Mutating a minibinder against L-rhamnose mutarotase

The target is a bacterial L-rhamnose mutarotase.

Target sequence: MKRYTLALDLKEDPALISEYEYWHRAENGWPEIKKSIEEAGIANMEIYRTGNRLFMIMETEDHFTFEQKSKMDASNTRVQEWEQLMWKFQQPLPWAQEGEKWIMMNKIFELHP

Starting binder sequence: DEEEEAEEMERLYEYGARRSSPRARELLRLYYKIFLKALARGDEGYYRSILAAFRYLKKTGDEEALATRLAQPQ

The two are predicted to dock like this:
């Protein structure tokens, strides 16, 4: 089991933030996106929000790679449509390079190394 | 502008296709097609994120980072 932590912002518009959360409620999400995540070997995924800041934690099976997920996404039109929709709401972090979205976070403390 | 970004992307694709491992070359080919579709639709955030991933590959040679940037979750 591997763990990844990522950060991103939402645009600072209450209506857009509400709509982003709407699409992430279980009854409103796209079934094809959930299926694509599971098929890529992602065992769990959680997104947390405070203000416009998002935190994601992903737990993956050991065989998971971002390379394989990228290839699966490239052949999945619904994933590409979802990515297009997400850009409506998302805002790169202030230190993000051009075009970056979710940014991997560095672990800086561990109680039990 | 859009035209300059399209020309840059073509050069980045040609550069990456000549220098990358077979696995990375396949990713470049697939995402170059997606870039062109997104560009035609005016999906600025999307096609610029792909462009940025290709720029990063050229700067660093880091094929794992390419995949991570292209596999954007949620």
């Amino acid at each position: 089991m591997k763990r990844y932590t990522l950060a991103l912002d939402l645009k600072e518009d209450p209506a857009l933030i509400s709509e982003y959360e709407y699409w992430h409620r279980a009854e409103n999400g796209w079934p094809e996106i959930k299926k694509s995540i599971e098929e890529a070997g992602i065992a769990n995924m959680e997104i947390y929000r405070t203000g416009n800041r998002l935190f994601m934690i992903m737990e993956t099976e050991d065989h998971f790679t971002f390379e394989q997920k990228s290839k699966m996404d490239a052949s999945n039109t619904r994933v590409q449509e979802w990515e297009q929709l997400m850009w409506k709401f998302q805002q790169p972090l202030p230190w993000a390079q051009e075009g970056e979205k979710w940014i991997m976070m560095n672990k800086i403390f561990e109680l039990h190394p | 502008d859009e035209e300059e970004e399209a020309e840059e992307m073509e050069r980045l694709y040609e550069y990456g296709a000549r220098r990358s491992s077979p696995r990375a070359r396949e990713l470049l080919r697939l995402y170059y097609k997606i870039f062109l579709k997104a560009l035609a639709r005016g999906d600025e955030g999307y096609y610029r994120s792909i462009l940025a991933a290709f720029r990063y590959l050229k700067k660093t040679g880091d094929e794992e980072a390419l995949a991570t940037r292209l596999a954007q979750p949620q």

All structures here, and every gain, loss or tie, are computed estimates rather than measurements.

1. What happens when the binder takes A to G at position 52 and Q to V at position 74? The design comes out far ahead in the prediction and becomes the running best. At the tip of the binder's tail, Q74 hydrogen-bonds to target H24 but lies among largely nonpolar side chains. Valine gives up that bond, nestles against target H24, I37, M45 and I47, and keeps the backbone hydrogen bond to target Q90. In helix 3, G52 only grazes target G99, where alanine rested. A greasy side chain in a greasy pocket is a plausible explanation, though neither mutation is tested alone.

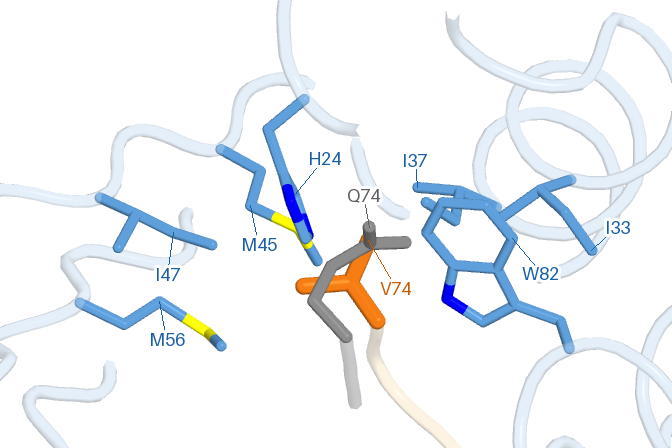
Q to V at binder position 74, with the old side chain in gray, the new one in orange, and target residues including H24, I37, M45 and I47 in blue. Throughout, dashed lines are the polar contacts of just the one model drawn; the text counts only contacts that most of the models share.

2. How does the binder fare with Y to F at position 31 and R to L at position 69? It ranks far worse, and the running best stays. In helix 2, phenylalanine still covers target S70 and A74, but lacks the hydroxyl that bonds to the backbone of S70. In helix 4, R69 hydrogen-bonds to target Q97 and the backbone of E98, and forms a salt bridge with target E100, whereas leucine merely leans on E100. Both mutations remove polar interactions, so either could be responsible.

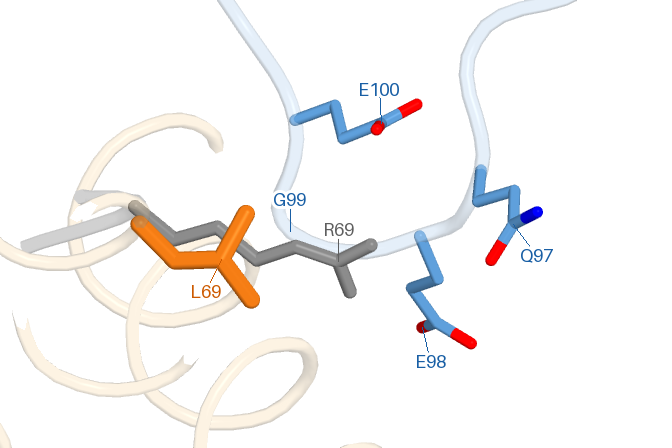
R to L at binder position 69, beside target Q97, E98, G99 and E100.

3. What about Y to W at position 46 with R to Q at position 69? The pair is predicted to weaken binding and is dropped. Tryptophan in helix 3 meets the same target residues as tyrosine: Q80, E83, Q84 and W87. The binder's Q69 stays against target G99 and E100, but has neither arginine's salt bridge nor its hydrogen bonds. Polarity may be insufficient without arginine's reach and charge, although the larger ring at position 46 could also carry a cost.

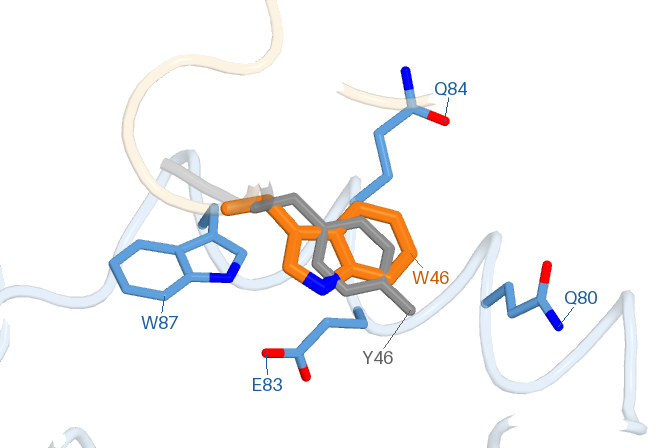
Y to W at binder position 46, with target Q80, E83, Q84 and W87.

4. What follows from R to A at position 55 and T to R at position 68? The design ranks better, and both mutations are carried forward. Alanine in helix 3 gives up the salt bridge to target E98, but the binder's K59 takes it over. In helix 4, R68 lies against target F66 as threonine did, and its long side chain may suit the aromatic ring. However, binder R69 loses its bond to target Q97 and binder P73 loosens from target M56 and W102, so the contacts do not clearly explain the gain.

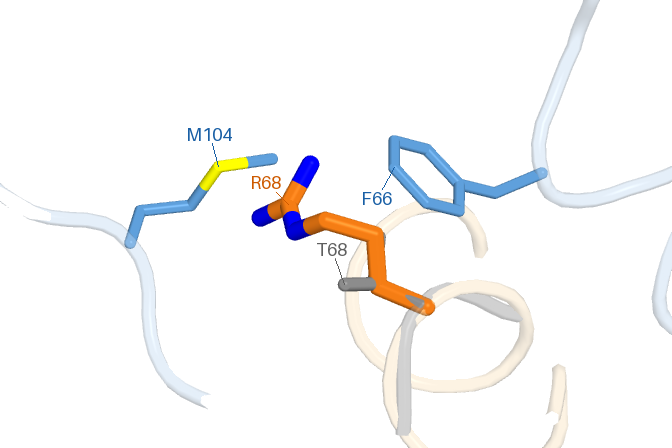
T to R at binder position 68, near target F66 and M104.

5. How do I to K at position 34 and R to L at position 41 affect the design? By the model, it is far less likely to bind, and neither mutation is kept. Both sit in helix 2, where I34 rests on target A74 and Q80 and R41 just brushes target Q84. The variant cannot be placed reliably on the target, so its contacts are unknown. Burying a charge where isoleucine sat is one possible cause.

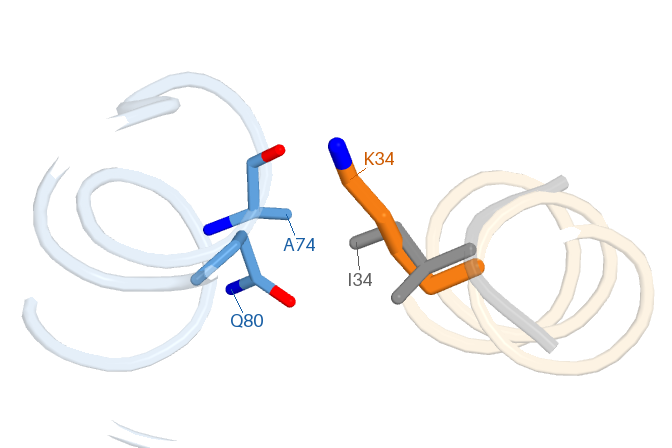
I to K at binder position 34, with target A74 and Q80.

6. What comes of A to M at position 67 and P to L at position 73? The prediction is about level, so the running best is unchanged. Methionine in helix 4 touches target F66 and E67, just as alanine does. In the tail, leucine settles against target M56 and W102, which proline only skims. Meanwhile the salt bridges from binder K59 and R69 to target E98 and E100 disappear, so gains and losses may cancel.

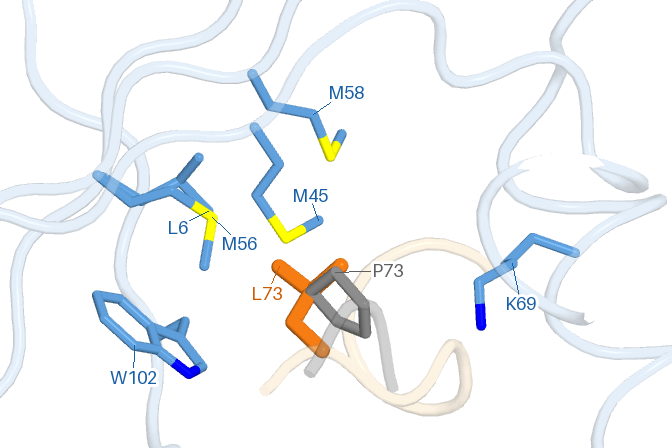
P to L at binder position 73, among target residues including M45, M56, M58 and W102.

7. Where do G to Y at position 45 and Y to T at position 56 leave the binder? It falls far behind in the prediction, and both helix 3 mutations are discarded. Y45 lies against target W87, which glycine hardly reaches, and T56 hydrogen-bonds to target Q97 where tyrosine rested against it. The binder's K59 and R69 lose their salt bridges, but that also happens in trial 6 without a net penalty. The contacts leave the size of this drop unexplained.

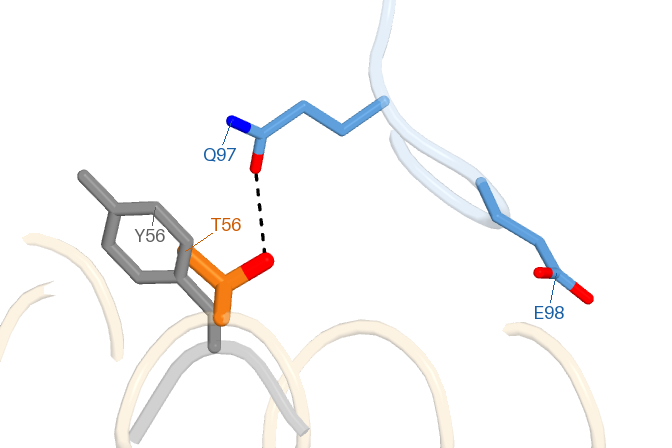
Y to T at binder position 56, beside target Q97 and E98.

8. What is the effect of R to Y at position 41 with Q to E at position 72? It is computed to be strongly unfavorable, and the running best stands. Beforehand, binder R41 makes glancing contact with target Q84, while Q72 in the tail touches target E83 and bonds through its backbone to target D73. The model finds no trustworthy placement for the variant. A glutamate near these acidic residues might be repelled, but this trial also shares the loss of R41 with trial 5, so that arginine may matter more than its light contact suggests.

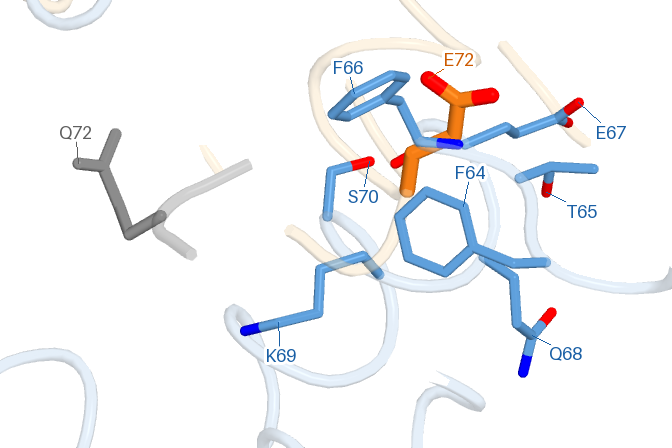
Q to E at binder position 72, with the variant laid onto the earlier design's pose and target residues F64 through S70 drawn.

9. What does P to N at position 73 do alone? The design ranks about the same, and proline stays. Proline sits loosely near target residues including M56 and W102, while asparagine touches target V79 and makes backbone hydrogen bonds to target W82 and E83. Replacing proline frees a backbone NH and allows more conformations, which may let the tail settle differently. The salt bridges from binder K59 and R69 are lost, perhaps offsetting the new bonds.

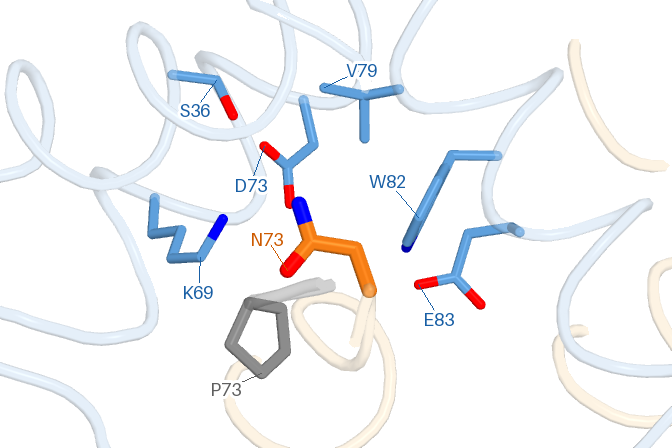
P to N at binder position 73, with the old binder laid onto the new pose and target residues including V79, W82 and E83 drawn.

10. How does the model judge A to T at position 24 and V to I at position 74? The design comes out behind and is set aside. Position 24 in helix 2 makes no lasting contact with the target as either residue. I74 keeps valine's contacts with target M45 and I47, loses target W102 and regains the backbone bond to target Q90, while binder K59 and R69 again lose their salt bridges. The pocket may prefer the smaller valine, or threonine, a poorer helix former than alanine, may unsettle the binder.

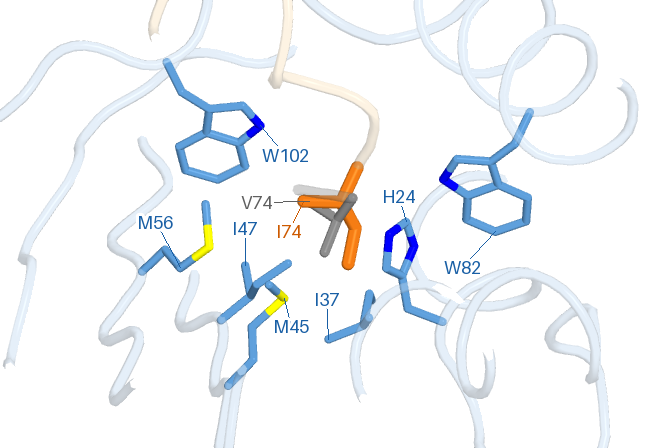
V to I at binder position 74, among target residues including M45, I47 and W102.

11. What about Q to I at position 72 by itself? This mutation is predicted to weaken binding, so glutamine remains. Glutamine's contact with target E83 and backbone bond to target D73 give way to isoleucine lying against target F66 and W102. Binder R48 gains a salt bridge to target E98 as binder K59 and R69 lose theirs. The hydrophobic side chain seems to draw the tail toward aromatic neighbors, in an arrangement that may suit the whole interface less well.

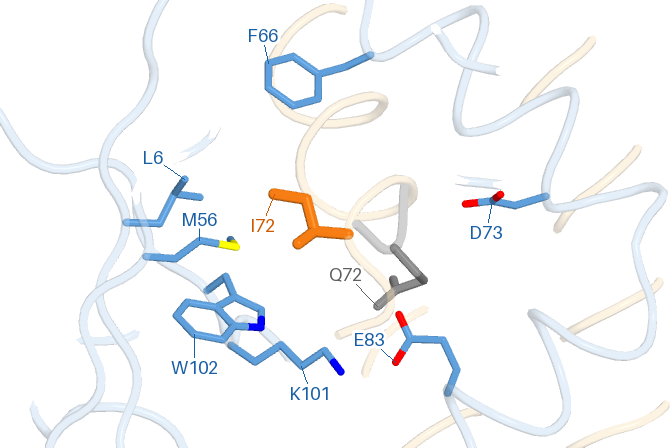
Q to I at binder position 72, with target residues including F66, D73, E83 and W102.

12. What happens with R to S at position 23 and S to N at position 49? The binder is more likely to bind, by the model, and this becomes the running best. In helix 2, serine trades arginine's salt bridge with target E67 for hydrogen bonds to target E67 and K71. In helix 3, asparagine keeps serine's contact with target W87 and also reaches target G99, hydrogen-bonding to its backbone. Binder Y46 slips off target Q80. Both small polar residues appear well matched to their partners, and the credit cannot be divided.

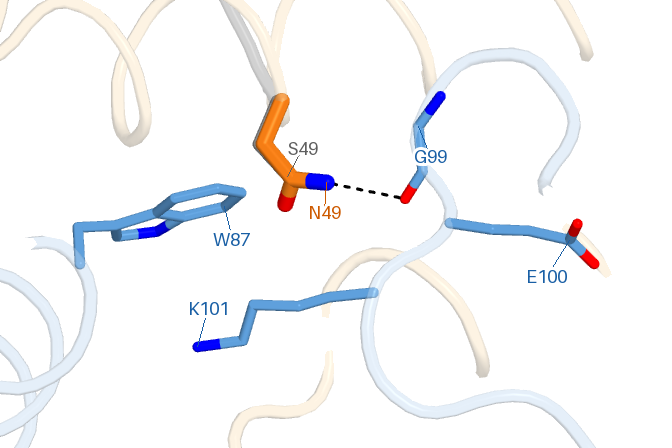
S to N at binder position 49, beside target W87, G99, E100 and K101.

13. How do S to E at position 23 and R to I at position 69 compare with that design? They rank far worse and are not kept. The binder's E23 loses serine's hydrogen bonds and holds no stable contact, possibly because target E67 repels it. I69 still touches target G99 and E100, but its side chain cannot bond to the backbone of target E98 or pair with the charge on E100. Lost polar interactions at either site could account for the result.

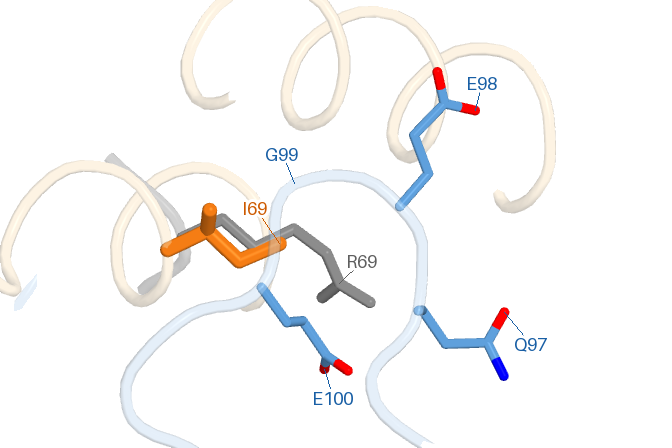
R to I at binder position 69, with target Q97, E98, G99 and E100.

14. What if helix 4 takes R to M at position 68 and R to Y at position 69? Predicted binding weakens sharply, so both arginines stay. Methionine keeps the contact with target F66 and adds target M104. Tyrosine lies along target G99 and E100 without arginine's hydrogen bond or salt bridge. Extra nonpolar contact apparently does not compensate for removing positive charge near this acidic target loop.

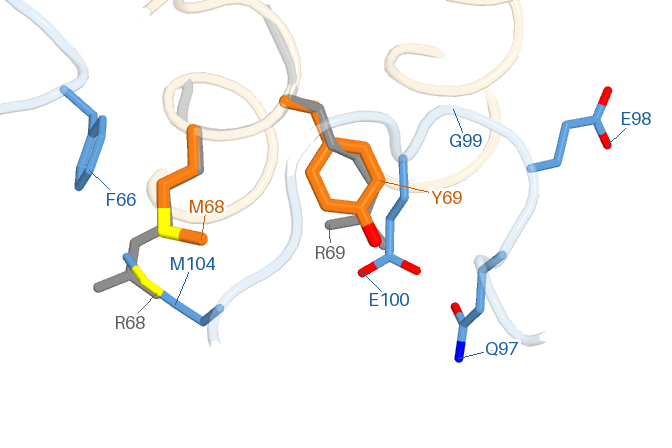
R to Y at binder position 69 and R to M at position 68, with target residues including F66, E98, E100 and M104.

15. What results from L to A at position 27 and Y to L at position 31? The pair is computed to be highly unfavorable and is dropped. Both helix 2 residues shrink away from target S70, leaving A27 touching only target K71 and L31 only target A74. Tyrosine's hydrogen bond to the target backbone disappears, as in trial 2, and the binder's tail contacts shift too. This stretch of target helix probably needs the coverage of the larger side chains, the hydroxyl, or both.

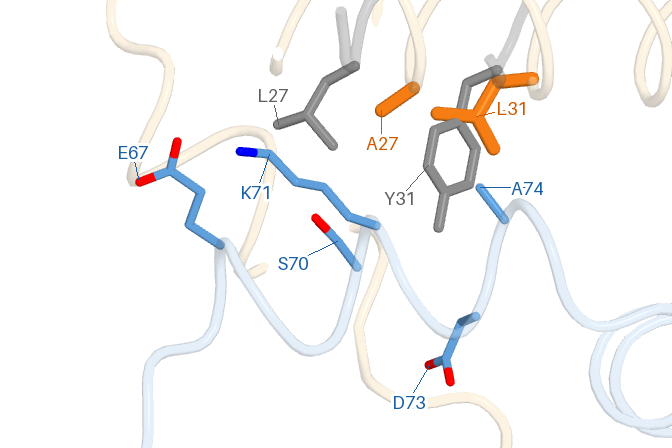
Y to L at binder position 31 and L to A at position 27, with target residues including S70, K71 and A74.

16. What does P to N at position 73 do now that the binder carries S23 and N49? It comes out ahead in the prediction and becomes the running best. Proline here rests against target M56 and W102, whereas asparagine only lightly brushes target W82 and E83, so these contacts do not explain the gain. The same mutation is neutral in trial 9, which shows that a predicted effect can depend on the rest of the sequence.

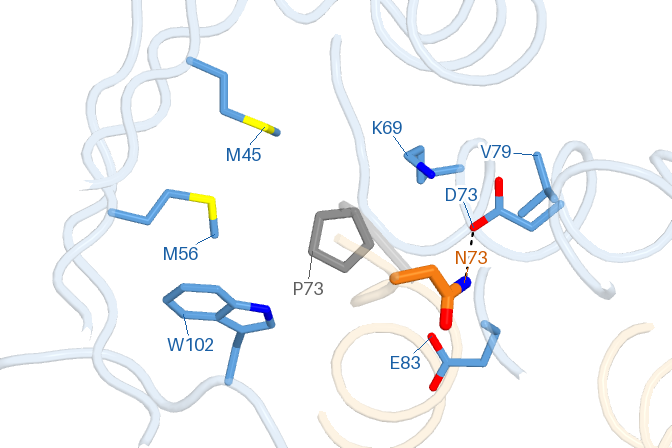
P to N at binder position 73, with target residues including M56, V79, E83 and W102.

The design from trial 16 is the best overall and ranks far better than the start. It carries R to S at position 23, S to N at 49, A to G at 52, R to A at 55, T to R at 68, P to N at 73 and Q to V at 74.

Final binder sequence: DEEEEAEEMERLYEYGARRSSPSARELLRLYYKIFLKALARGDEGYYRNILGAFAYLKKTGDEEALARRLAQNV

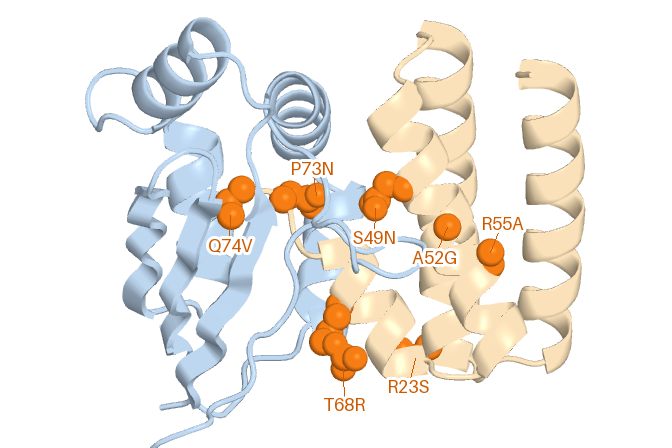
The final complex, with the target in pale blue, the binder in pale orange, and side chains that differ from the start as orange spheres.

So what does this target want from a binder? Along helix 2, the predictions favor sizeable hydrophobic side chains, L27, L30, Y31 and I34, over target S70, K71, A74 and Q80, with tyrosine's hydroxyl bonding to the target backbone. They favor small polar residues at binder position 23, facing target E67 and K71, and at position 49, reaching target G99. Binder Y46 covers target E83, Q84 and W87, while binder R41 and D43 hydrogen-bond to that same Q84.

In helix 4, the favored design has R68 against target F66 and R69 against the acidic target loop at E98 and E100. Every trial that replaces R69 ranks worse, though always with a second mutation present. In the tail, the predictions favor a compact hydrophobic V74 against target M45 and I47, glutamine over isoleucine at position 72, and, in the final context, asparagine over proline at 73.

The predictions argue against removing R41 or R69, shrinking L27 and Y31, or placing lysine at binder position 34 or glutamate at 23 or 72. Those warnings come from paired mutations, so each is an inference about the individual position. More broadly, the predictions tend to favor preserving well-placed polar interactions over simply adding nonpolar contact.